The target is the polymerase nucleotidyl transferase domain-containing protein from an unclassified member of the Theionarchaea; the sequence here may be only one domain of it. Proteins with this domain typically transfer nucleotides onto other molecules. The binder is a minibinder of 64 residues whose two helices both touch the target. No binding was measured: the structures and the effects described here are all computed by a prediction model.

Target sequence: MKKVIQLRKKERKNLLEKAEKYLEKLKKRIGPLSGVVFGSVSRGDFNDASDIDIVVITEELPAHPVRRLEVLLTPWVPGIDPKGYTLSEFEQLKQKGNPFVQLVLEEGIVLIDEIGIFKNE

Where does the binder sit? The site has three kinds of surface. One is greasy and helical, around target V66, L69 and L73. One is acidic, with target D51, D53 and D81. The third combines target P99, F100 and L103 with the nearby K83 and Y85. In the starting model, helix 1 of the binder runs from W7, against target V66 and R67, to R18, K21 and K22, which pair with the acidic residues. Helix 2 places S45, R48, S49, W52 and Y53 over the third surface.

Starting binder sequence: SDERREWLREARELLRKRLEKKERMYDALKRRRDDSEEGRRAKRSIKRSIFWYRNQLEEVRRAQ

In silico complex, binder last:
């Protein structure tokens, strides 16, 4: 049994908890959202320099890119890299087969799904 | 307007800085010489994130 594997699982769990805390703070300010971790944390190949990549999906976000990013970074947490979509934007890109959205759907770890995007039917 | 130009400038700068960080991460992944399926998947994942930032920068450009 390799202690390295157990340590890596614990480190990943800690990063996912940090992402959950960020999402809970954001939810309190902007309302219902879905949050998905992707990238190196979801794959398990993270290192100390890695960002925690998060997609945030909610019904309301400013259309202006700067204001949208300001909303997502107002509960500023070091190492969090949020990418925001409205539900309408995410669904439209999904229907078009957008490569980034496909990546998120393929490897993402869903932490919160209040919008209901990821419930199986 | 001057307000709109300032917003677009700030958005471009912030997005550019984040894109550059992702590009550095991608270059580091390439230097590892990891040709395994896991290594290829990691490279594809960061490359798609780079694409996302490039698309956001294009959206800012078009809003001028």
């Amino acid at each position: 049994m390799k202690k390295v594997i157990q340590l890596r699982k614990k480190e990943r769990k800690n990063l996912l908890e940090k992402a959950e805390k960020y999402l809970e703070k954001l939810k309190k300010r902007i309302g219902p959202l879905s949050g998905v971790v992707f990238g190196s944390v979801s794959r398990g190949d993270f290192n100390d320099a890695s960002d925690i990549d998060i997609v945030v999906i909610t019904e309301e976000l400013p259309a202006h890119p700067v204001r949208r990013l300001e909303v997502l970074l107002t509960p500023w947490v070091p190492g969090i890299d949020p990418k925001g979509y409205t539900l309408s934007e995410f669904e439209q890109l999904k229907q078009k087969g957008n490569p980034f959205v496909q990546l998120v759907l393929e490897e993402g770890i869903v932490l919160i799904d209040e919008i209901g995007i990821f419930k199986n039917e | 307007s001057d307000e709109r130009r300032e917003w677009l400038r700030e958005a471009r700068e912030l997005l550019r800085k984040r894109l550059e960080k992702k590009e550095r991460m991608y270059d580091a992944l390439k230097r590892r010489r990891d040709d395994s399926e896991e290594g290829r998947r990691a490279k594809r994942s960061i490359k798609r994130s780079i694409f996302w930032y490039r698309n956001q920068l294009e959206e800012v450009r078009r809003a001028q």

Could you kindly advise me whether W7V/A11Y weakens or strengthens the grip of this binder on the target? Both positions are in helix 1. W7 packs against target V66 and R67, while A11 has no steady contact.

Result: Weakens it, according to the prediction. The new side chains cannot be placed reliably, so their contacts are unknown. Valine is much smaller than tryptophan and probably covers less of the greasy surface, but the two mutations are not separated. The starting design remains the current lead.

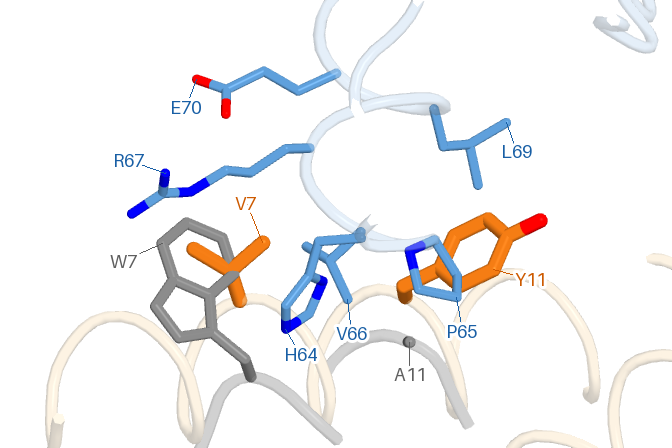
W7V/A11Y in close-up, old side chains gray, new ones orange and target residues blue, including V66, R67 and L69. Dashes in these pictures mark polar contacts in a single prediction; some don't hold up in repeat predictions, and the text doesn't count them.

Choose one label for E10F/S49W: beneficial, detrimental, or neutral. E10, in helix 1, has no steady contact; S49, in helix 2, hydrogen-bonds to target K83.

Result: Detrimental, as predicted. Neither new aromatic has a dependable position in the model. The serine's polar contact with K83 may be lost, since tryptophan is far bulkier, but the pair does not show which mutation does the harm. The lead is unchanged.

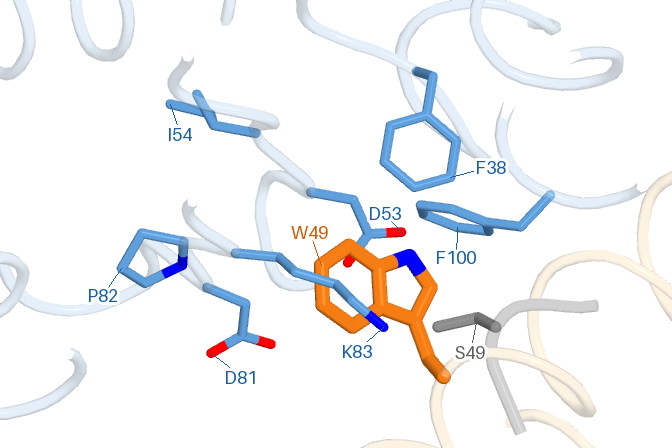
Close-up of S49W, with target residues F38, K83 and F100 among those drawn.

Suppose W7F/K22R were present. Would this binder become a poorer binder of the target? W7 again covers target V66 and R67, and K22, further along helix 1, forms salt bridges with target D53 and D81.

Result: Yes, a poorer one is expected. The model gives no trustworthy placement for either replacement. Arginine keeps the positive charge of lysine, so loss of charge cannot be the explanation at position 22. Whether the phenylalanine, the arginine or both are responsible stays open, and the lead stands.

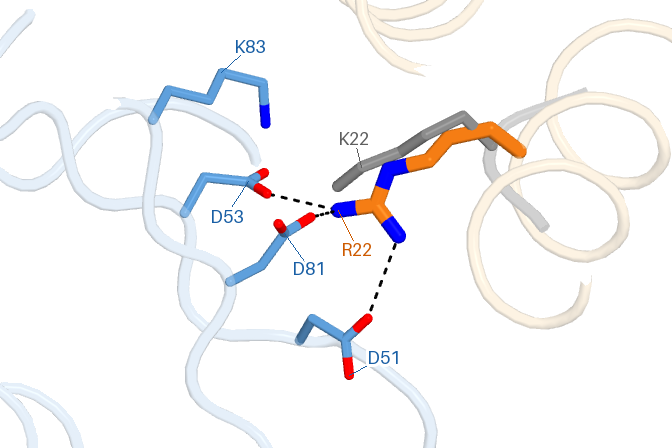
Close-up of K22R, with target residues D51, D53, D81 and K83.

Label the Y53→Q variant as gain, loss, or neutral with respect to binding. Y53, in helix 2, hydrogen-bonds to target D81 and packs against D81 and K83.

Result: Gain, by the prediction. The contacts do not explain it: Q53 only grazes D81, K22 loses its salt bridge with D53, and S45 loses its contacts with L103 and E107. The one new contact is M25 against target S50. Y53→Q is nevertheless carried forward, in a new current lead.

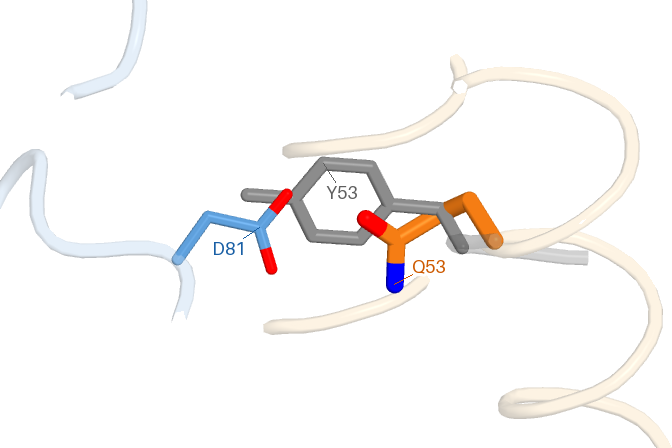
Close-up of Y53→Q beside target residue D81.

Could you kindly advise me whether A63→R weakens or strengthens the grip of this binder on the target? A63 lies near the end of helix 2, where its small side chain rests on target V66.

Result: Weakens it, the model predicts. The arginine has no settled position, so its contacts cannot be read. A long, charged side chain may simply suit a spot beside a valine less well than a small, greasy one. The lead keeps A63.

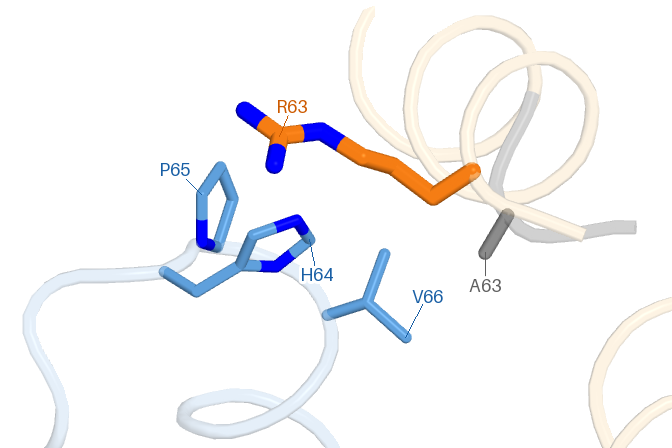
Close-up of A63→R, with target residues H64, P65 and V66.

Choose one label for K22P/E38T: beneficial, detrimental, or neutral. In the current lead, K22 pairs with target D81, and E38, at the start of helix 2, lies loosely near target D45.

Result: Detrimental, and by a large predicted margin. The modelled positions of both new residues are uncertain. Proline disrupts helices and carries no positive charge, so it is a plausible culprit in the middle of helix 1, though E38T is never tested apart from it. Neither mutation is kept.

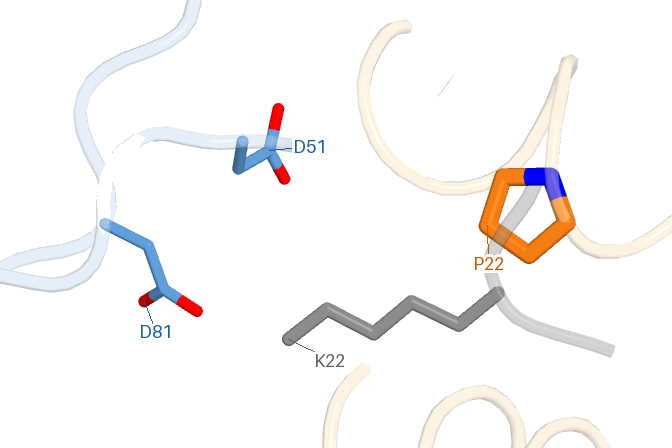
Close-up of K22P, with target residues D51 and D81.

Suppose S49→I were present. Would this binder become a poorer binder of the target? S49 sits mid-helix 2 and, in the current lead, makes only slight contact with target D81.

Result: No, a far better one, by the prediction. I49 packs against target F38, a greasy side chain meeting an aromatic one, which probably suits this spot better than a small polar serine. Elsewhere, L8 now packs on V66 and S45 on L103, while K22 switches its salt bridge from D81 to D53. M25 and R41 lose their contacts with S50 and R43. S49→I joins Y53→Q in the new lead.

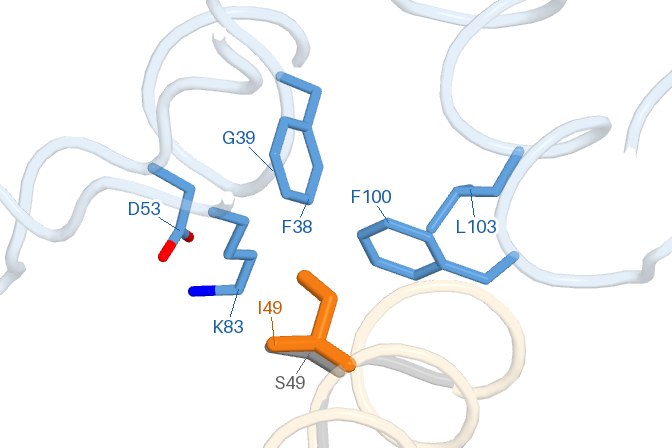
Close-up of S49→I, with target residues F38, F100 and L103 among those drawn.

Label the L8→M variant as gain, loss, or neutral with respect to binding. L8, near the start of helix 1, packs against target V66.

Result: Neutral, as modelled. M8 packs against the same valine, and I49 also reaches target L103. Both side chains are greasy and similar in size, which fits the lack of change. The lead keeps leucine.

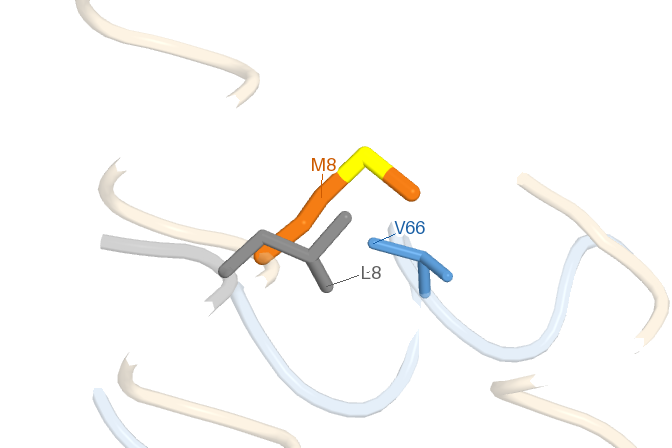
Close-up of L8→M at target residue V66.

Could you kindly advise me whether A42→W weakens or strengthens the grip of this binder on the target? A42, early in helix 2, lies just within reach of target R43 and D45.

Result: Weakens it, the prediction says, even though contacts are gained. W42 packs firmly against R43 and D45, and R18 adds a salt bridge with D51. The contacts therefore do not account for the loss; the bulk of tryptophan may carry a cost that they do not show. Alanine stays in the lead.

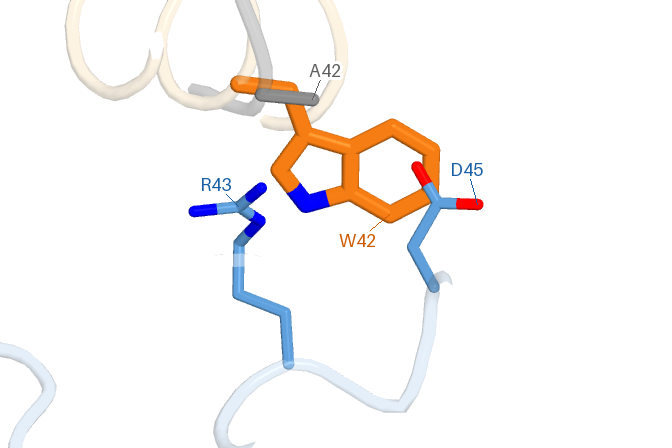
Close-up of A42→W, with target residues R43 and D45.

Choose one label for I49→R: beneficial, detrimental, or neutral. I49 is the helix 2 residue that packs on target F38.

Result: Detrimental, with a large predicted drop. R49 still touches F38 and adds a salt bridge with D53, and K22 now pairs with D51 and D81 instead of D53. But L8 loses V66 and S45 loses L103. The likely reading is that a charged side chain serves this spot less well than a greasy one, even with an acidic partner nearby. The lead retains I49.

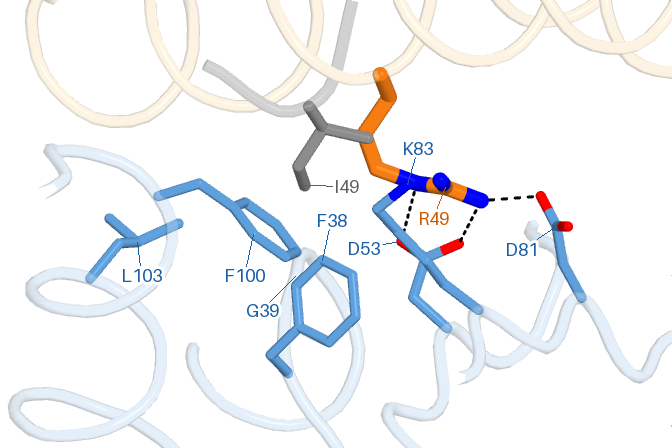
Close-up of I49→R, with target residues F38, D53 and D81 among those drawn.

Suppose L15F/A63L were present. Would this binder become a poorer binder of the target? L15, in helix 1, packs on target L69; A63, near the end of helix 2, now packs on target P65.

Result: Yes, a far poorer one is predicted. Neither new side chain is placed with confidence. Both replacements are greasy but larger, so extra bulk is a possible cause, at one position or both. The lead goes on unchanged.

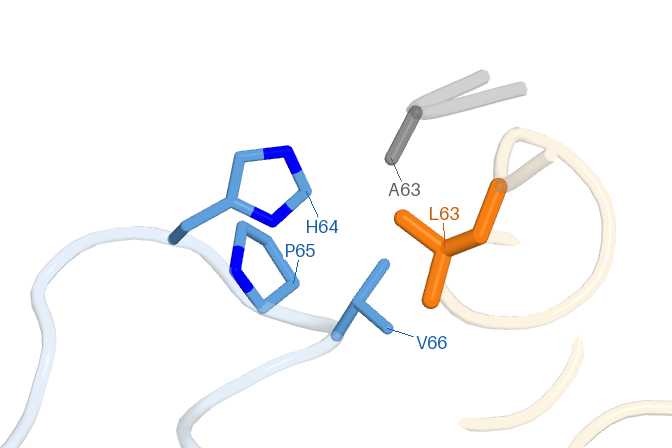
Close-up of A63L, with target residues H64, P65 and V66.

Label the L8F/E59Q variant as gain, loss, or neutral with respect to binding. L8 packs on target V66, and E59, late in helix 2, packs on target P65.

Result: Neutral, in the model's estimate. F8 still covers V66 and Q59 still covers P65. With the same neighbors touched, a similar outcome is unsurprising, and the negative charge of E59 does not appear essential. The lead keeps both original residues.

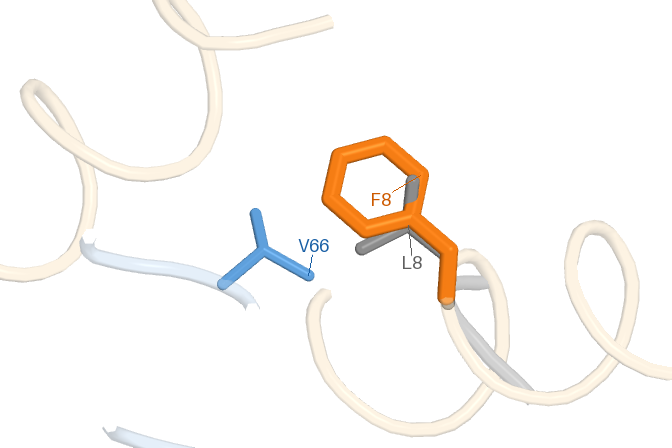
Close-up of L8F at target residue V66.

Could you kindly advise me whether R48→E weakens or strengthens the grip of this binder on the target? R48, in helix 2, hydrogen-bonds to the backbone of target P99 and packs on P99 and L103.

Result: Neither, the predicted grip is essentially unchanged. E48 keeps its packing on P99 but loses L103 and the hydrogen bond. Reversing the charge costs little here, which suggests that the arginine's charge is not doing much. R48 stays in place.

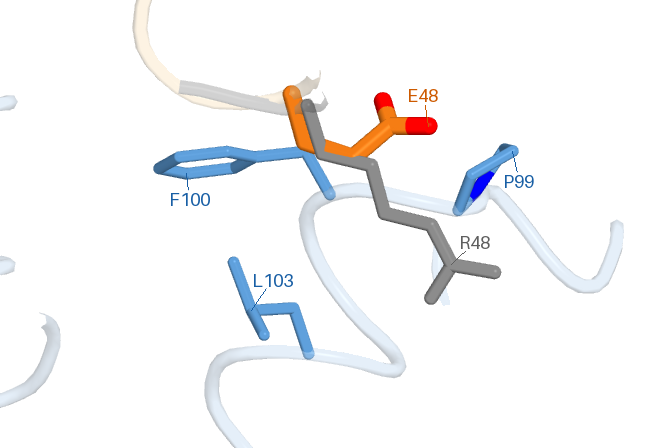
Close-up of R48→E, with target residues P99, F100 and L103.

Choose one label for A63→Y: beneficial, detrimental, or neutral. A63 packs on target P65 in the current lead.

Result: Neutral, by the prediction. Y63 touches H64, P65 and V66, and I49 gains contact with L103. More contact does not bring a better predicted outcome, so this edge of the site probably contributes modestly. The lead keeps alanine.

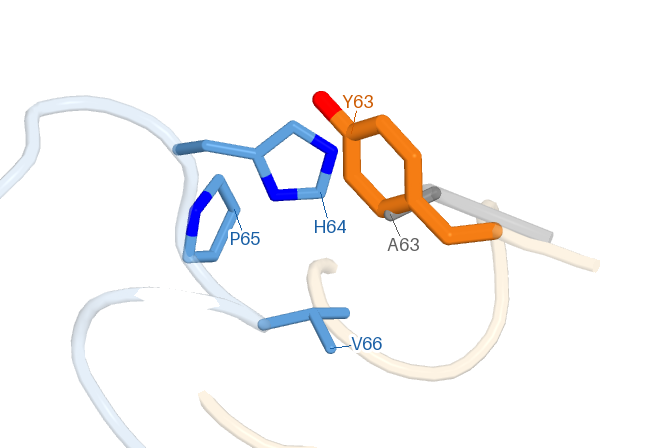
Close-up of A63→Y, with target residues H64, P65 and V66.

Suppose A63→E were present. Would this binder become a poorer binder of the target? The starting point is the same alanine, resting on target P65.

Result: No, about as good as before, the model suggests. E63 hydrogen-bonds to H64 and packs on H64, P65 and V66, while I49 again reaches L103. Like the tyrosine, the glutamate is tolerated without any visible benefit. The lead does not change.

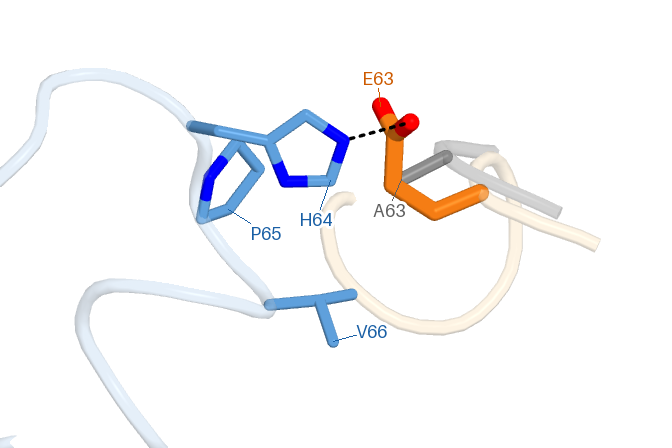
Close-up of A63→E, with target residues H64, P65 and V66.

Label the E59→Y variant as gain, loss, or neutral with respect to binding. E59 packs on target P65, one helical turn before A63.

Result: Loss, as predicted. Y59 still packs on P65, but A63 no longer does, and L14 loses target W76. Q53 trades its hydrogen bond with K83 for one with D81, and M25 regains S50. The bulkier tyrosine may be displacing its neighbor from P65. The lead keeps glutamate.

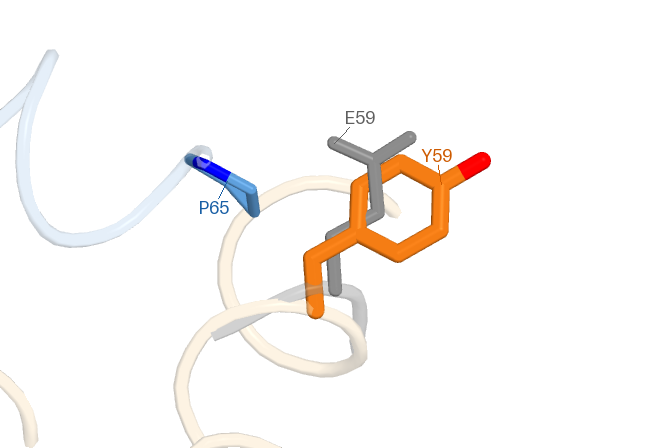
Close-up of E59→Y at target residue P65.

Could you kindly advise me whether R18K/I49R weakens or strengthens the grip of this binder on the target? R18, in helix 1, forms a salt bridge with target D81 and hydrogen-bonds to the backbone of I80; I49 packs on F38.

Result: Weakens it, and by a wide predicted margin. K18 keeps the bond to I80 but pairs with D51 instead, and R49 pairs with D53 and D81. L8 and L15 lose their contacts with V66 and L69. Since I49→R alone is already predicted to do great harm, the share due to R18K is unclear. Neither is adopted.

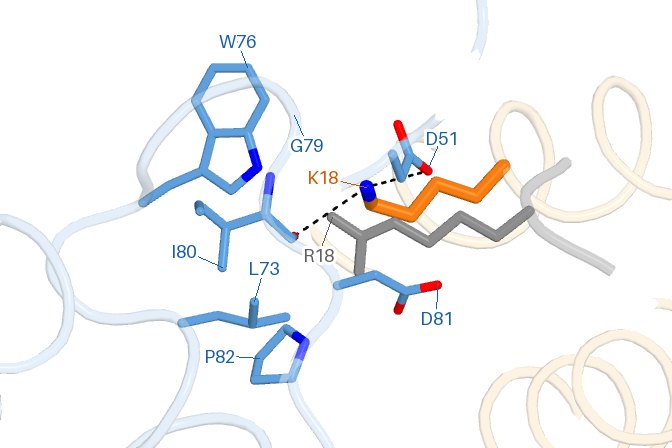
Close-up of R18K, with target residues D51, I80 and D81 among those drawn.

Choose one label for R48→Q: beneficial, detrimental, or neutral. R48 still bonds to the backbone of target P99 and packs on P99 and L103.

Result: Neutral, according to the model. Q48 keeps only the packing on P99, and Q53 moves its hydrogen bond from K83 to D81. As with glutamate, removing the positive charge makes little difference. The lead keeps R48.

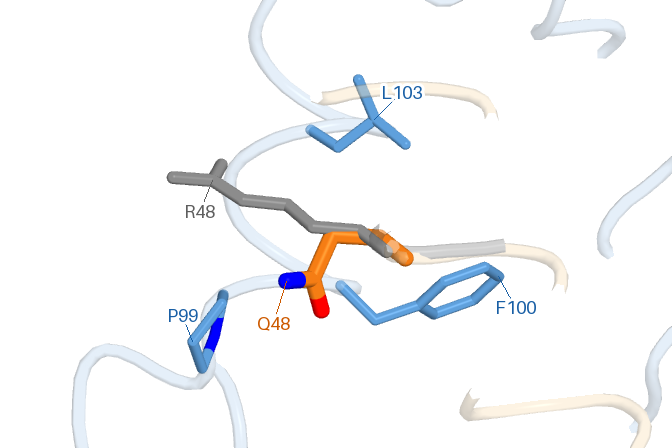
Close-up of R48→Q, with target residues P99, F100 and L103.

Suppose M25R/R48L were present. Would this binder become a poorer binder of the target? M25, near the end of helix 1, just brushes target S50, while R48 contacts P99 and L103 as before.

Result: No, a better one, by the prediction. R25 hydrogen-bonds to the backbone of D45, and L48 packs on P99 and L103 without the old hydrogen bond. A greasy leucine plausibly suits that greasy pair, but the gain belongs to the two mutations together. Both enter the lead.

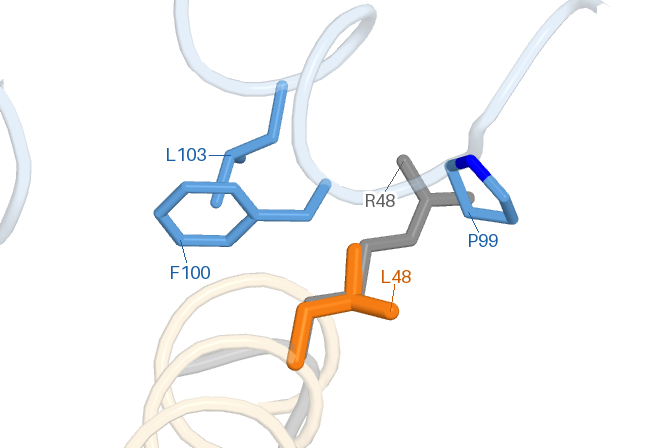
Close-up of R48L, with target residues P99, F100 and L103.

Which design is the best overall? It is this last lead, which carries Y53Q/S49I/M25R/R48L and is predicted to be far better than the starting design.

Final binder sequence: SDERREWLREARELLRKRLEKKERRYDALKRRRDDSEEGRRAKRSIKLIIFWQRNQLEEVRRAQ

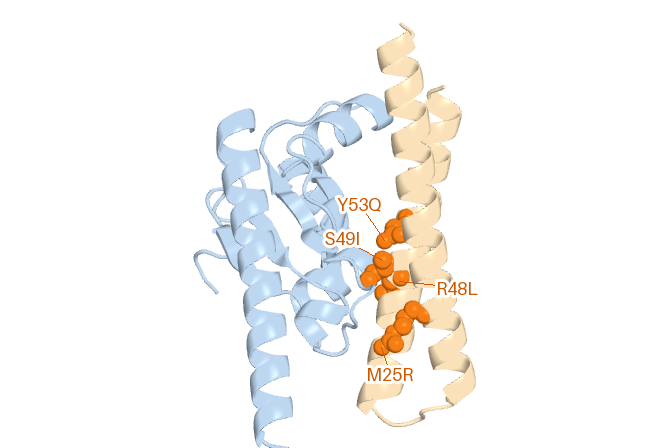
The whole final complex, target pale blue and binder pale orange, with the side chains that differ from the start shown as orange spheres.

What does this target want from a binder? The predictions favor a greasy side chain at position 49, facing target F38: isoleucine is far better than serine, and arginine is far worse despite its salt bridge. Position 8 needs a greasy residue over V66, where leucine and methionine serve equally well and phenylalanine is tolerated alongside E59Q. Position 48 accepts arginine, glutamate or glutamine about equally; leucine appears only in the improved pair with M25R, so its own value is likely but unproven.

Positive charge belongs opposite the acidic patch. In the final model R18 pairs with D81, K21 with D51 and K22 with D53. Keeping K22 is the cautious choice, since arginine and proline there both come with predicted losses, though each arrives with a second mutation. The same caution applies to W7, where valine and phenylalanine each appear in a poorer pair.

What should be avoided? The predictions disfavor tryptophan at 42 and tyrosine at 59, even though both touch the target. Position 63 tolerates alanine, tyrosine or glutamate, but arginine fares worse in an earlier lead. Glutamine at 53 is favored over tyrosine for reasons the contacts do not reveal. The broader lesson is that added contacts, even salt bridges, do not guarantee a better predicted binder; the side chain has to suit its surroundings.